# Mutating a minibinder against a bacterial phosphoribosyltransferase

Target sequence: MTEIFQHGDFISHAGLPLKWKLECDAITDDGWKCLAKMIMDYQTKPFYEAVGIPRGGLKLAEALNEYASGDPSDFTLICDDVFTTGTSMKEYIEENYPNWLMGMGYRWVVFARQPSTQYPYFTRALFTMPKLPEVRYD

Starting binder: MISLEEFIEIFLSVTSNEEVKELAEEKMEEVLEKKFKSDDLDEEEKDEIMVKAMNEGFLVVLNYYKNQ

Computed backbone of the complex, before any changes:
Amino acid sequence: MTEIFQHGDFISHAGLPLKWKLECDAITDDGWKCLAKMIMDYQTKPFYEAVGIPRGGLKLAEALNEYASGDPSDFTLICDDVFTTGTSMKEYIEENYPNWLMGMGYRWVVFARQPSTQYPYFTRALFTMPKLPEVRYD
Amino acid sequence: MISLEEFIEIFLSVTSNEEVKELAEEKMEEVLEKKFKSDDLDEEEKDEIMVKAMNEGFLVVLNYYKNQ
Repeated sequence: MTEIFQHGDFISHAGLPLKWKLECDAITDDGWKCLAKMIMDYQTKPFYEAVGIPRGGLKLAEALNEYASGDPSDFTLICDDVFTTGTSMKEYIEENYPNWLMGMGYRWVVFARQPSTQYPYFTRALFTMPKLPEVRYD
Repeated sequence: MISLEEFIEIFLSVTSNEEVKELAEEKMEEVLEKKFKSDDLDEEEKDEIMVKAMNEGFLVVLNYYKNQ
């Protein structure tokens, strides 16, 4: 089984060298169901529907939708697998929910590579990733 | 540089379920302690051990919720 965290010499999407990478494709369907259960420990308010940011968020959203209320008065839950800069989350919301007030929607990721919960991101994470060779956040 | 305790604390920092957090912390500490008993480790070896600890802690969490 391929491990989720892999040590080695890798290249980031930005072309920068990395000593380890996060391989969310190694997470099984049962793994996504477990992660959804974990999110539900913290998501105490009902959500109308879970929507995943393509493509990394889609399996998590599918698992979370077993818990969706279906009530249109509840907020939508937006999810992804990894939070890096927050750009994907910000742009997705701006494009698909342009009338949302700042901080509207429940926002979840599994892994955050930097702090994600404060303004302007408002995104909760199950795990925070220390930067192993450096203790810095961009 | 962060300590081993700080590394574990950061990784699990948003986990508020004390039962699963304790199980994951115990496993991560076990992995890290075994590796630091051998010899002085260079930075590459420390990184490898920390990556292994993250995998083991993550699997403990998944297994906890699989049994819920």

All structures and effects on binding described here come from computation, not from experimental measurement.

## F7->Y + V51->M + Y65->M

In the starting binder, F7 in helix 1 rests on target P130. In helix 3, V51 contacts target F5, Q6, H7 and W20, while Y65 lies against target C34, K37, M38 and D41, hydrogen bonding to D41 and, through backbone, to K37.

The mutant is predicted to be strongly deleterious. No reliable complex emerges, so blame cannot be assigned, although methionine could not reproduce tyrosine's side-chain hydrogen bonding.

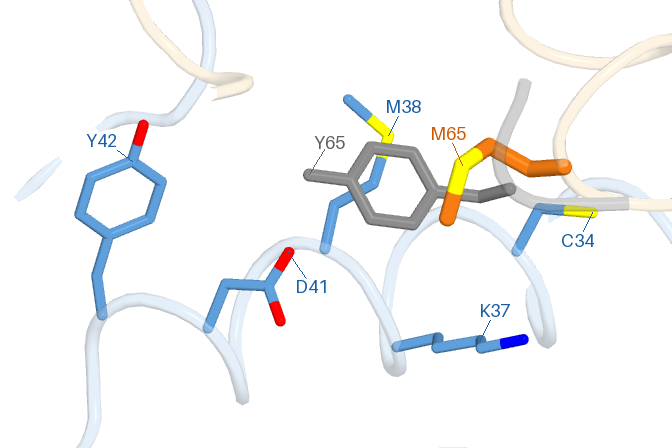
Y65->M near target C34, K37, M38 and D41, with the old side chain gray, the new one orange and target residues blue. The close-ups each come from a single predicted structure, whose polar contacts are dashed; the text follows the consensus of the predictions, so the two can differ.

## F11->L + E44->H + V51->M

Binder F11 sits among target F5, F127, M129 and P130 and shares a backbone hydrogen bond with T128. Binder E44 touches target H7 and forms a salt bridge with K19, close to V51's site.

Predicted affinity is far lower, and the binder's placement is uncertain. V51->M recurs here and might crowd its site, but the lost aromatic ring or salt bridge could matter as much.

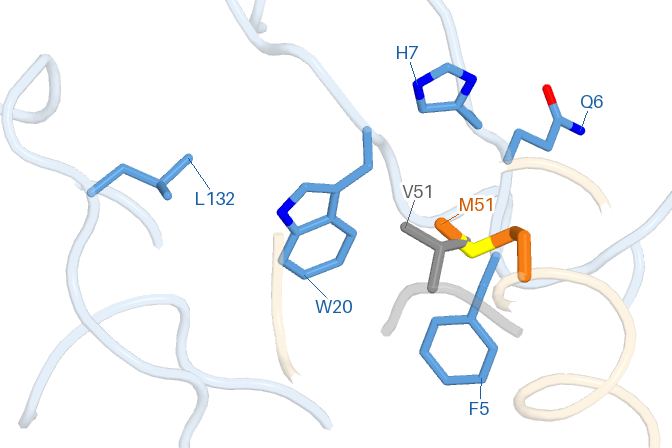
V51->M beside target F5, Q6, H7 and W20.

## I10->Y + E48->T + N55->L

Binder I10 contacts target T128 and P130, and E48 meets target H7. Binder N55 lies against target E3 and F5 and hydrogen bonds to the backbone of I4 and F5.

This mutant underperforms badly in silico, with no dependable binding geometry. Leucine's inability to hydrogen bond to that backbone is one possible cause.

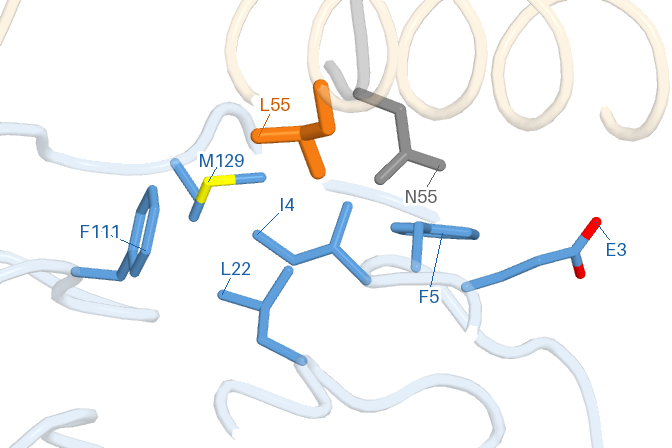
N55->L beside target E3, I4 and F5.

## S16->G + M54->E + F58->I

Binder loop residue S16 touches target Y42 and makes a backbone hydrogen bond to it. In helix 3, M54 contacts target F5 and M129, and F58 nestles among target I4, F5, I27, L35, F111 and F127.

The mutations are predicted to weaken binding greatly, and the complex cannot be modelled with confidence. Adding charge and removing a ring both seem ill suited to this hydrophobic patch.

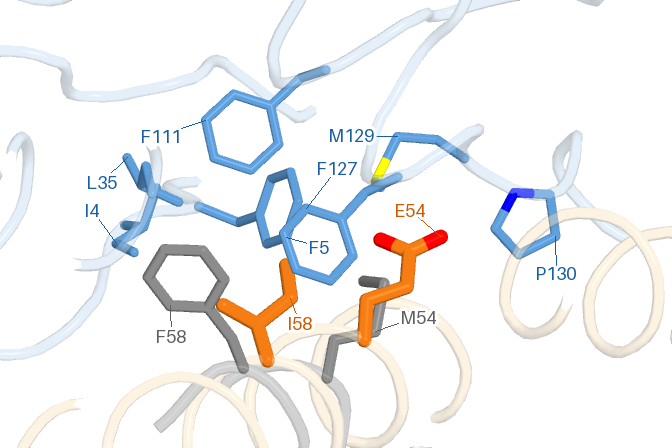
F58->I and M54->E among target F5, L35, F111, F127 and M129.

## F7->Y + S13->A + L62->I

Binder F7 lies on target P130, loop residue S13 grazes target T128, and L62 in helix 3 contacts target L35.

Predicted affinity is lower. Y7 still meets target P130, A13 has no stable partner, and I62 touches target C34 as well as L35. Binder M50 loses target L132, but these modest shifts do not clearly explain the decline.

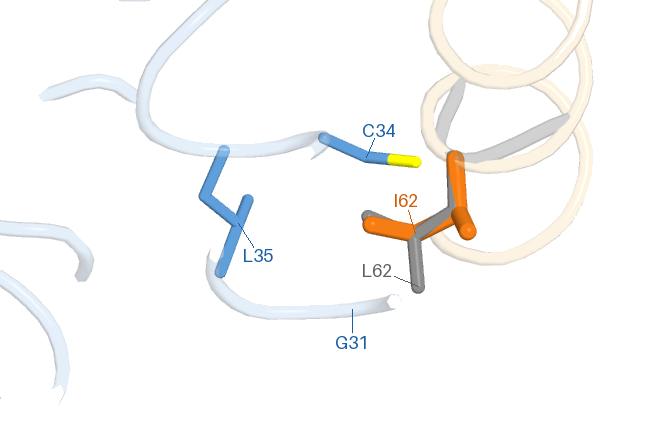
L62->I beside target G31, C34 and L35.

## D47->N + F58->L + Y65->H

Binder D47 in helix 3 only brushes target H7, L132 and P133. Binder F58 fills the hydrophobic site around target F111 and F127, and Y65 bonds to target K37 and D41.

The mutant is predicted to be severely deleterious and yields no trustworthy complex. Shrinking two well-engaged aromatic residues is a plausible cause, though neither change is isolated.

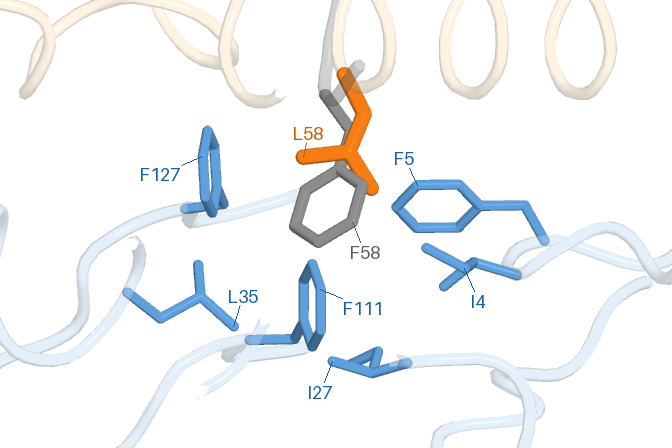
F58->L among target I4, F5, I27, L35, F111 and F127.

## D47->T + K52->E

Binder D47 makes only glancing contact around target H7, and K52, also in helix 3, has no consistent target partner.

The pair outperforms the starting design in silico and becomes the parent. T47 settles against target H7 and W20, perhaps because an uncharged side chain with a methyl group suits these rings better than aspartate. E52 remains out of contact, but an indirect contribution is possible.

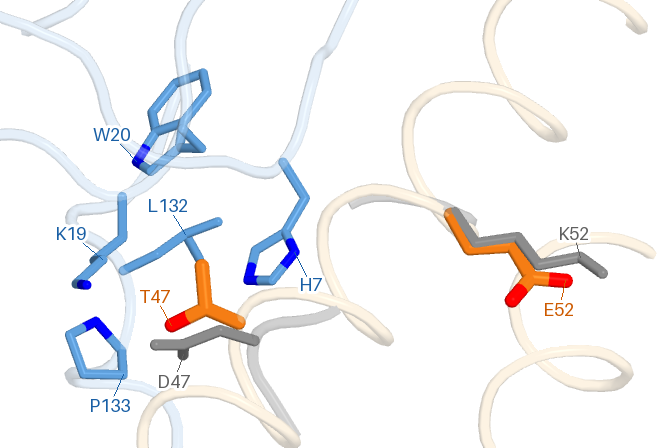
D47->T and K52->E, with target H7, K19, W20 and L132.

## N55->E

Binder N55 hydrogen bonds to the target backbone at I4 and F5, where a strand begins.

This single mutation is predicted to strengthen binding and is carried forward. E55 keeps those bonds, adds one to the backbone of target E3, and contacts target T2, I4 and F5. Binder M54 also gains target W20. The longer side chain probably positions its carboxylate well to accept hydrogen bonds from exposed backbone NH groups.

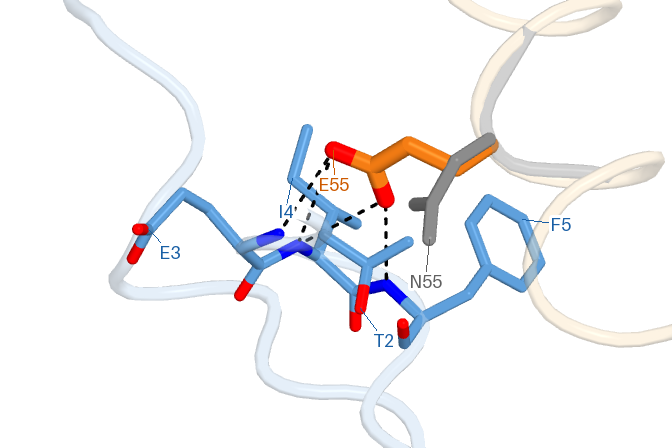
N55->E alongside target T2, E3, I4 and F5.

## I2->L + V14->G + K66->H

Binder I2, near the N-terminus, skims target P130, and loop residue V14 lightly touches target Y42, A125, L126 and T128. K66, late in helix 3, contacts target C34.

The combination is predicted to be beneficial, and all three mutations join the parent. L2 rests on target P130, H66 hydrogen bonds to target D30, and G14 stays marginal. Binder T15 and N17 gain hydrogen bonds to target Y42, while F11 and M54 lose target P130. Glycine may let the loop settle against Y42, but the credit cannot be divided.

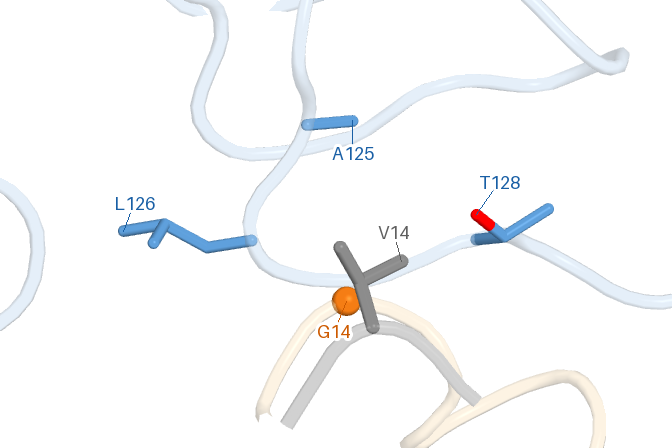
V14->G near target A125, L126 and T128.

## V51->A + E55->R

Binder V51 spans target F5, Q6, H7 and W20, and E55 bonds to the target backbone at I4 and F5.

Predicted affinity falls below the parent's. A51 retains only target W20. R55 forms a salt bridge with target E3 but gives up the backbone bonds. The new charge pair apparently cannot offset the combined losses.

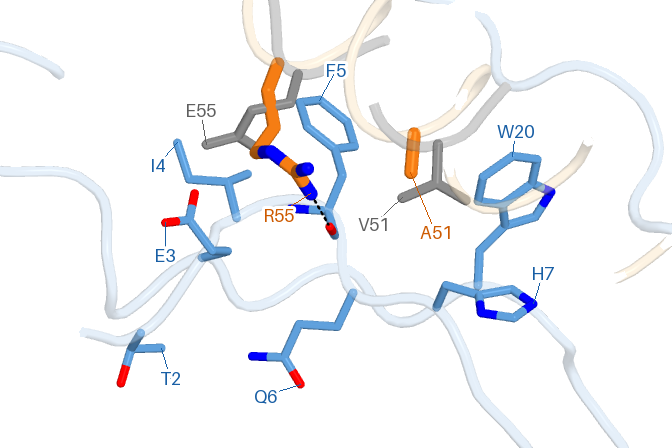
E55->R and V51->A near target E3, I4, F5, H7 and W20.

## E43->D + M54->S

Binder E43 in helix 3 just reaches target P133, while M54 lies against target F5 and W20.

The mutant underperforms in silico. D43 sits more firmly against target P133, and S54 touches target F5 and M129 but not W20. Binder F11 loses target F5, V51 loses target Q6, and E55 loses its bond to target I4, suggesting a general loosening.

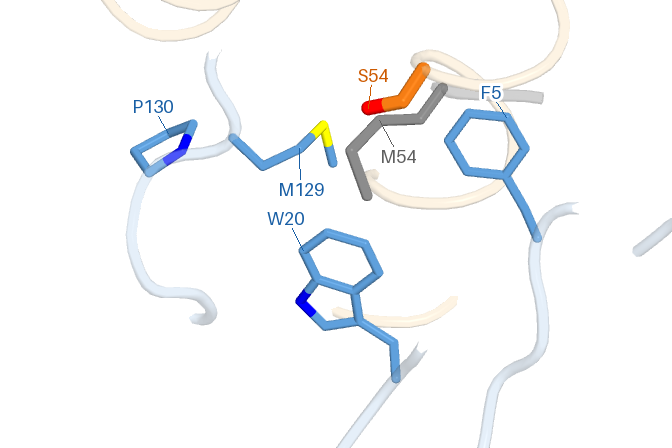
M54->S among target F5, W20, M129 and P130.

## M54->S

Here binder M54, the partner of target F5 and W20, changes alone.

The mutation is predicted to be deleterious. Serine again trades target W20 for M129, and the same losses appear at binder F11, V51 and E55, so they do not require E43->D. Methionine's nonpolar bulk probably supports the surrounding packing.

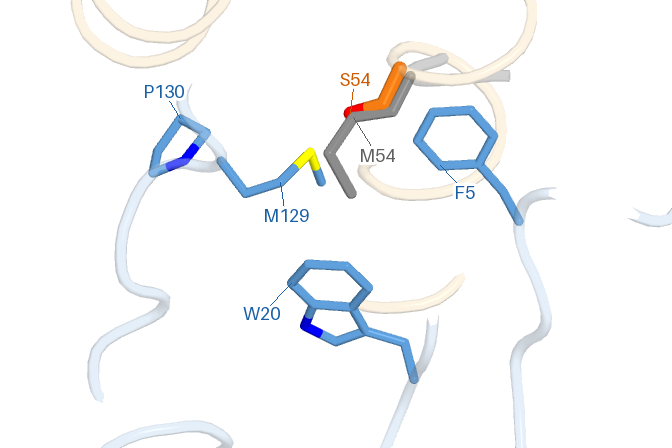
M54->S alone, with target F5, W20, M129 and P130.

## S16->V + M54->S

Binder S16 makes a backbone hydrogen bond to target Y42, and M54 contacts target F5 and W20.

Predicted affinity is again lower than the parent's. V16 leans on target D41 and Y42, but binder residues 15 to 17 lose their hydrogen bonds to Y42, and S54 touches only target F5. Valine does not rescue M54->S, and its own effect is unresolved.

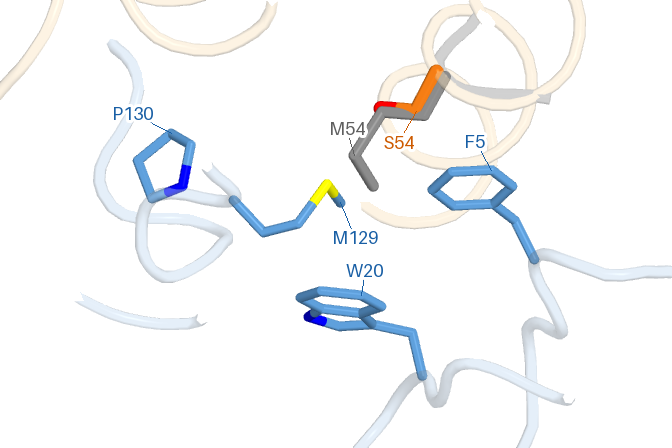
M54->S in the double mutant, near target F5, W20 and M129.

## I10->Q + T15->L

Binder I10 covers target T128 and P130, and T15 both touches and hydrogen bonds to target Y42.

The pair is predicted to weaken binding sharply. Q10 keeps the same partners with a more polar side chain. L15 moves to target M38, abandoning Y42, and binder N17 loses its hydrogen bond to target D41. Disrupting the loop's polar network is a likely contributor.

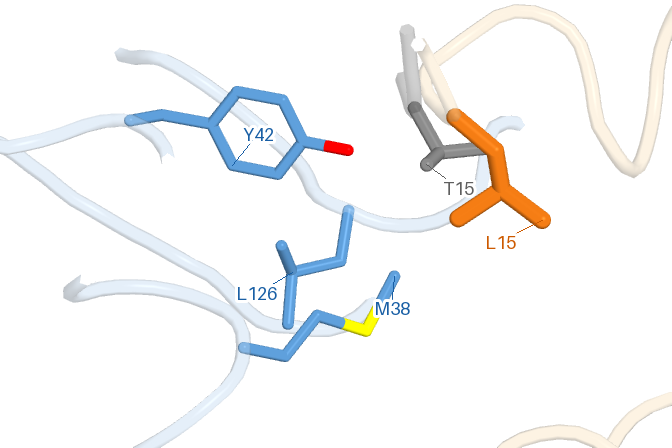
T15->L near target M38, Y42 and L126.

## M50->R + Y65->E

Binder M50 in helix 3 contacts target L132, while Y65 lies along the target helix from C34 to D41.

This mutant falls far short of the parent in silico. R50 still reaches target L132. E65 forms a salt bridge with target K37 but loses D41, and the binder loop rearranges, with T15 leaving target Y42. A carboxylate near acidic D41, or a charge against nonpolar L132, may outweigh the salt bridge.

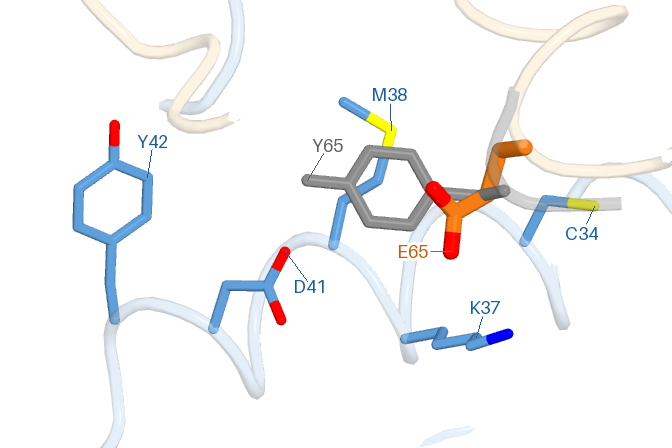
Y65->E beside target C34, K37, M38 and D41.

## E43->Q + E48->K

Binder E43 has a faint contact with target P133, and E48 rests against target H7.

The mutant is predicted to be neutral, so the parent stays. Q43 makes no lasting contact, and K48 still lies on target H7. These edge positions seem tolerant of charge changes, with a long side chain at 48 perhaps sufficing.

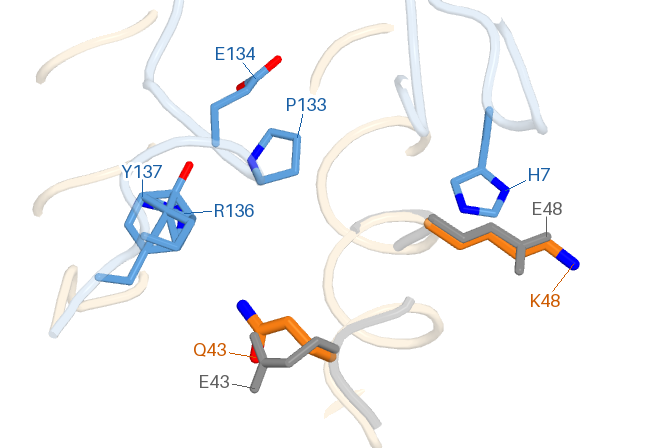
E43->Q and E48->K, with target H7, P133 and E134.

## E44->G + E48->D

In the parent, binder E44 and E48 both contact target H7.

The mutations are predicted to be deleterious. G44 loses contact, while D48 keeps target H7 and adds a hydrogen bond to it. Binder F11, S16 and V51 also lose interactions. Glycine and aspartate both favor helices less than glutamate does, which may unsettle helix 3.

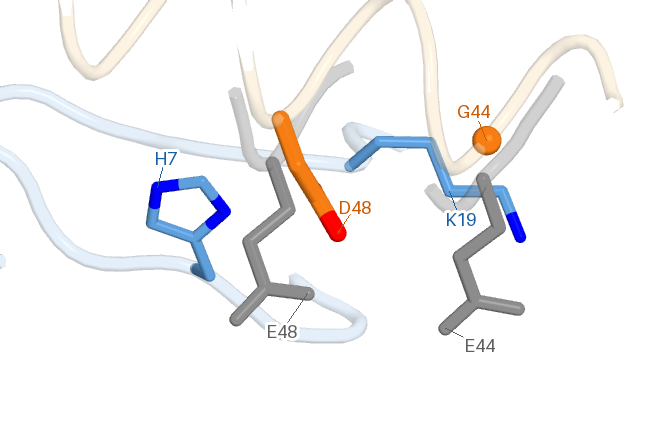
E48->D and E44->G near target H7 and K19.

## M50->Q + E55->I

Binder M50 touches target L132, and E55 holds the target backbone at I4 and F5.

Predicted affinity is much lower. Q50 keeps target L132 and hydrogen bonds to target Y137, but I55 merely touches target F5, and binder T15 loses target Y42. Lost backbone bonding fits the other unfavorable mutants at 55, although each includes additional mutations.

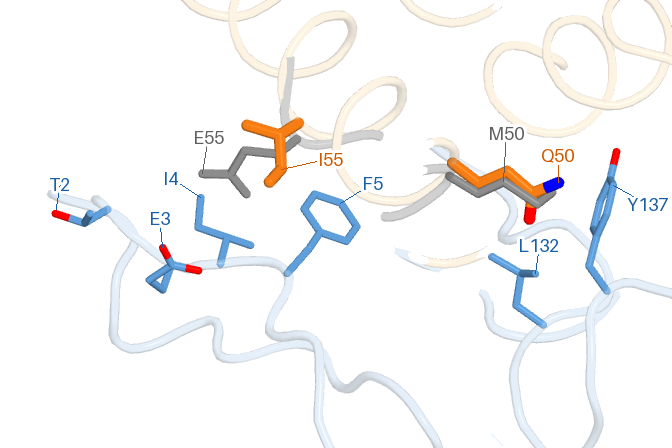
E55->I and M50->Q, with target I4, F5, L132 and Y137.

## The best design

The best design carries I2->L + V14->G + D47->T + K52->E + N55->E + K66->H. It greatly outperforms the starting binder in silico, and its interface is modelled with confidence.

Final sequence: MLSLEEFIEIFLSGTSNEEVKELAEEKMEEVLEKKFKSDDLDEEEKTEIMVEAMEEGFLVVLNYYHNQ

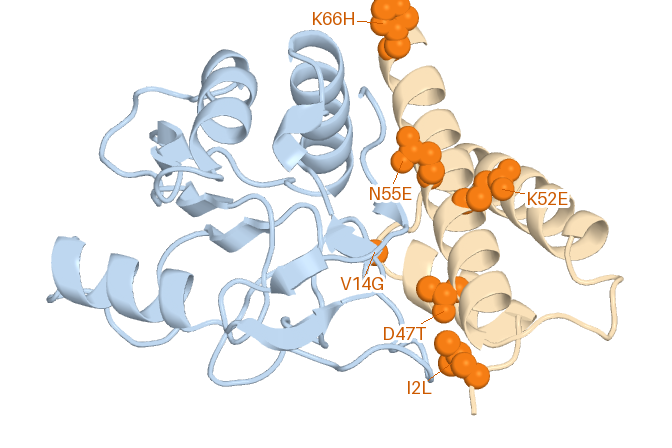
The final complex, with the target pale blue, the binder pale orange and side chains that differ from the start as orange spheres.

## What this target wants from a binder

The predictions favor a hydrophobic center around target F5, W20 and F127, supplied by aromatic binder F11 and F58, valine at 51 and methionine at 54. Nonpolar binder residues 2, 7 and 10 cover target P130, and M50 covers target L132.

Around this center, they favor well-placed hydrogen bonds: glutamate at binder 55 for the target backbone at I4 and F5, tyrosine at 65 for target K37 and D41, and a loop with G14, T15, S16 and N17 beside target Y42. Threonine at 47 near target H7 and histidine at 66 near target D30 belong to favorable combinations, while binder positions 43 and 48 appear more permissive.

The predictions argue against shrinking the central side chains or making them polar, putting glycine in helix 3, and trading established hydrogen bonds for salt bridges or nonpolar contacts. Only the benefit of N55->E and the cost of M54->S are computed in isolation, so the other preferences are more tentative.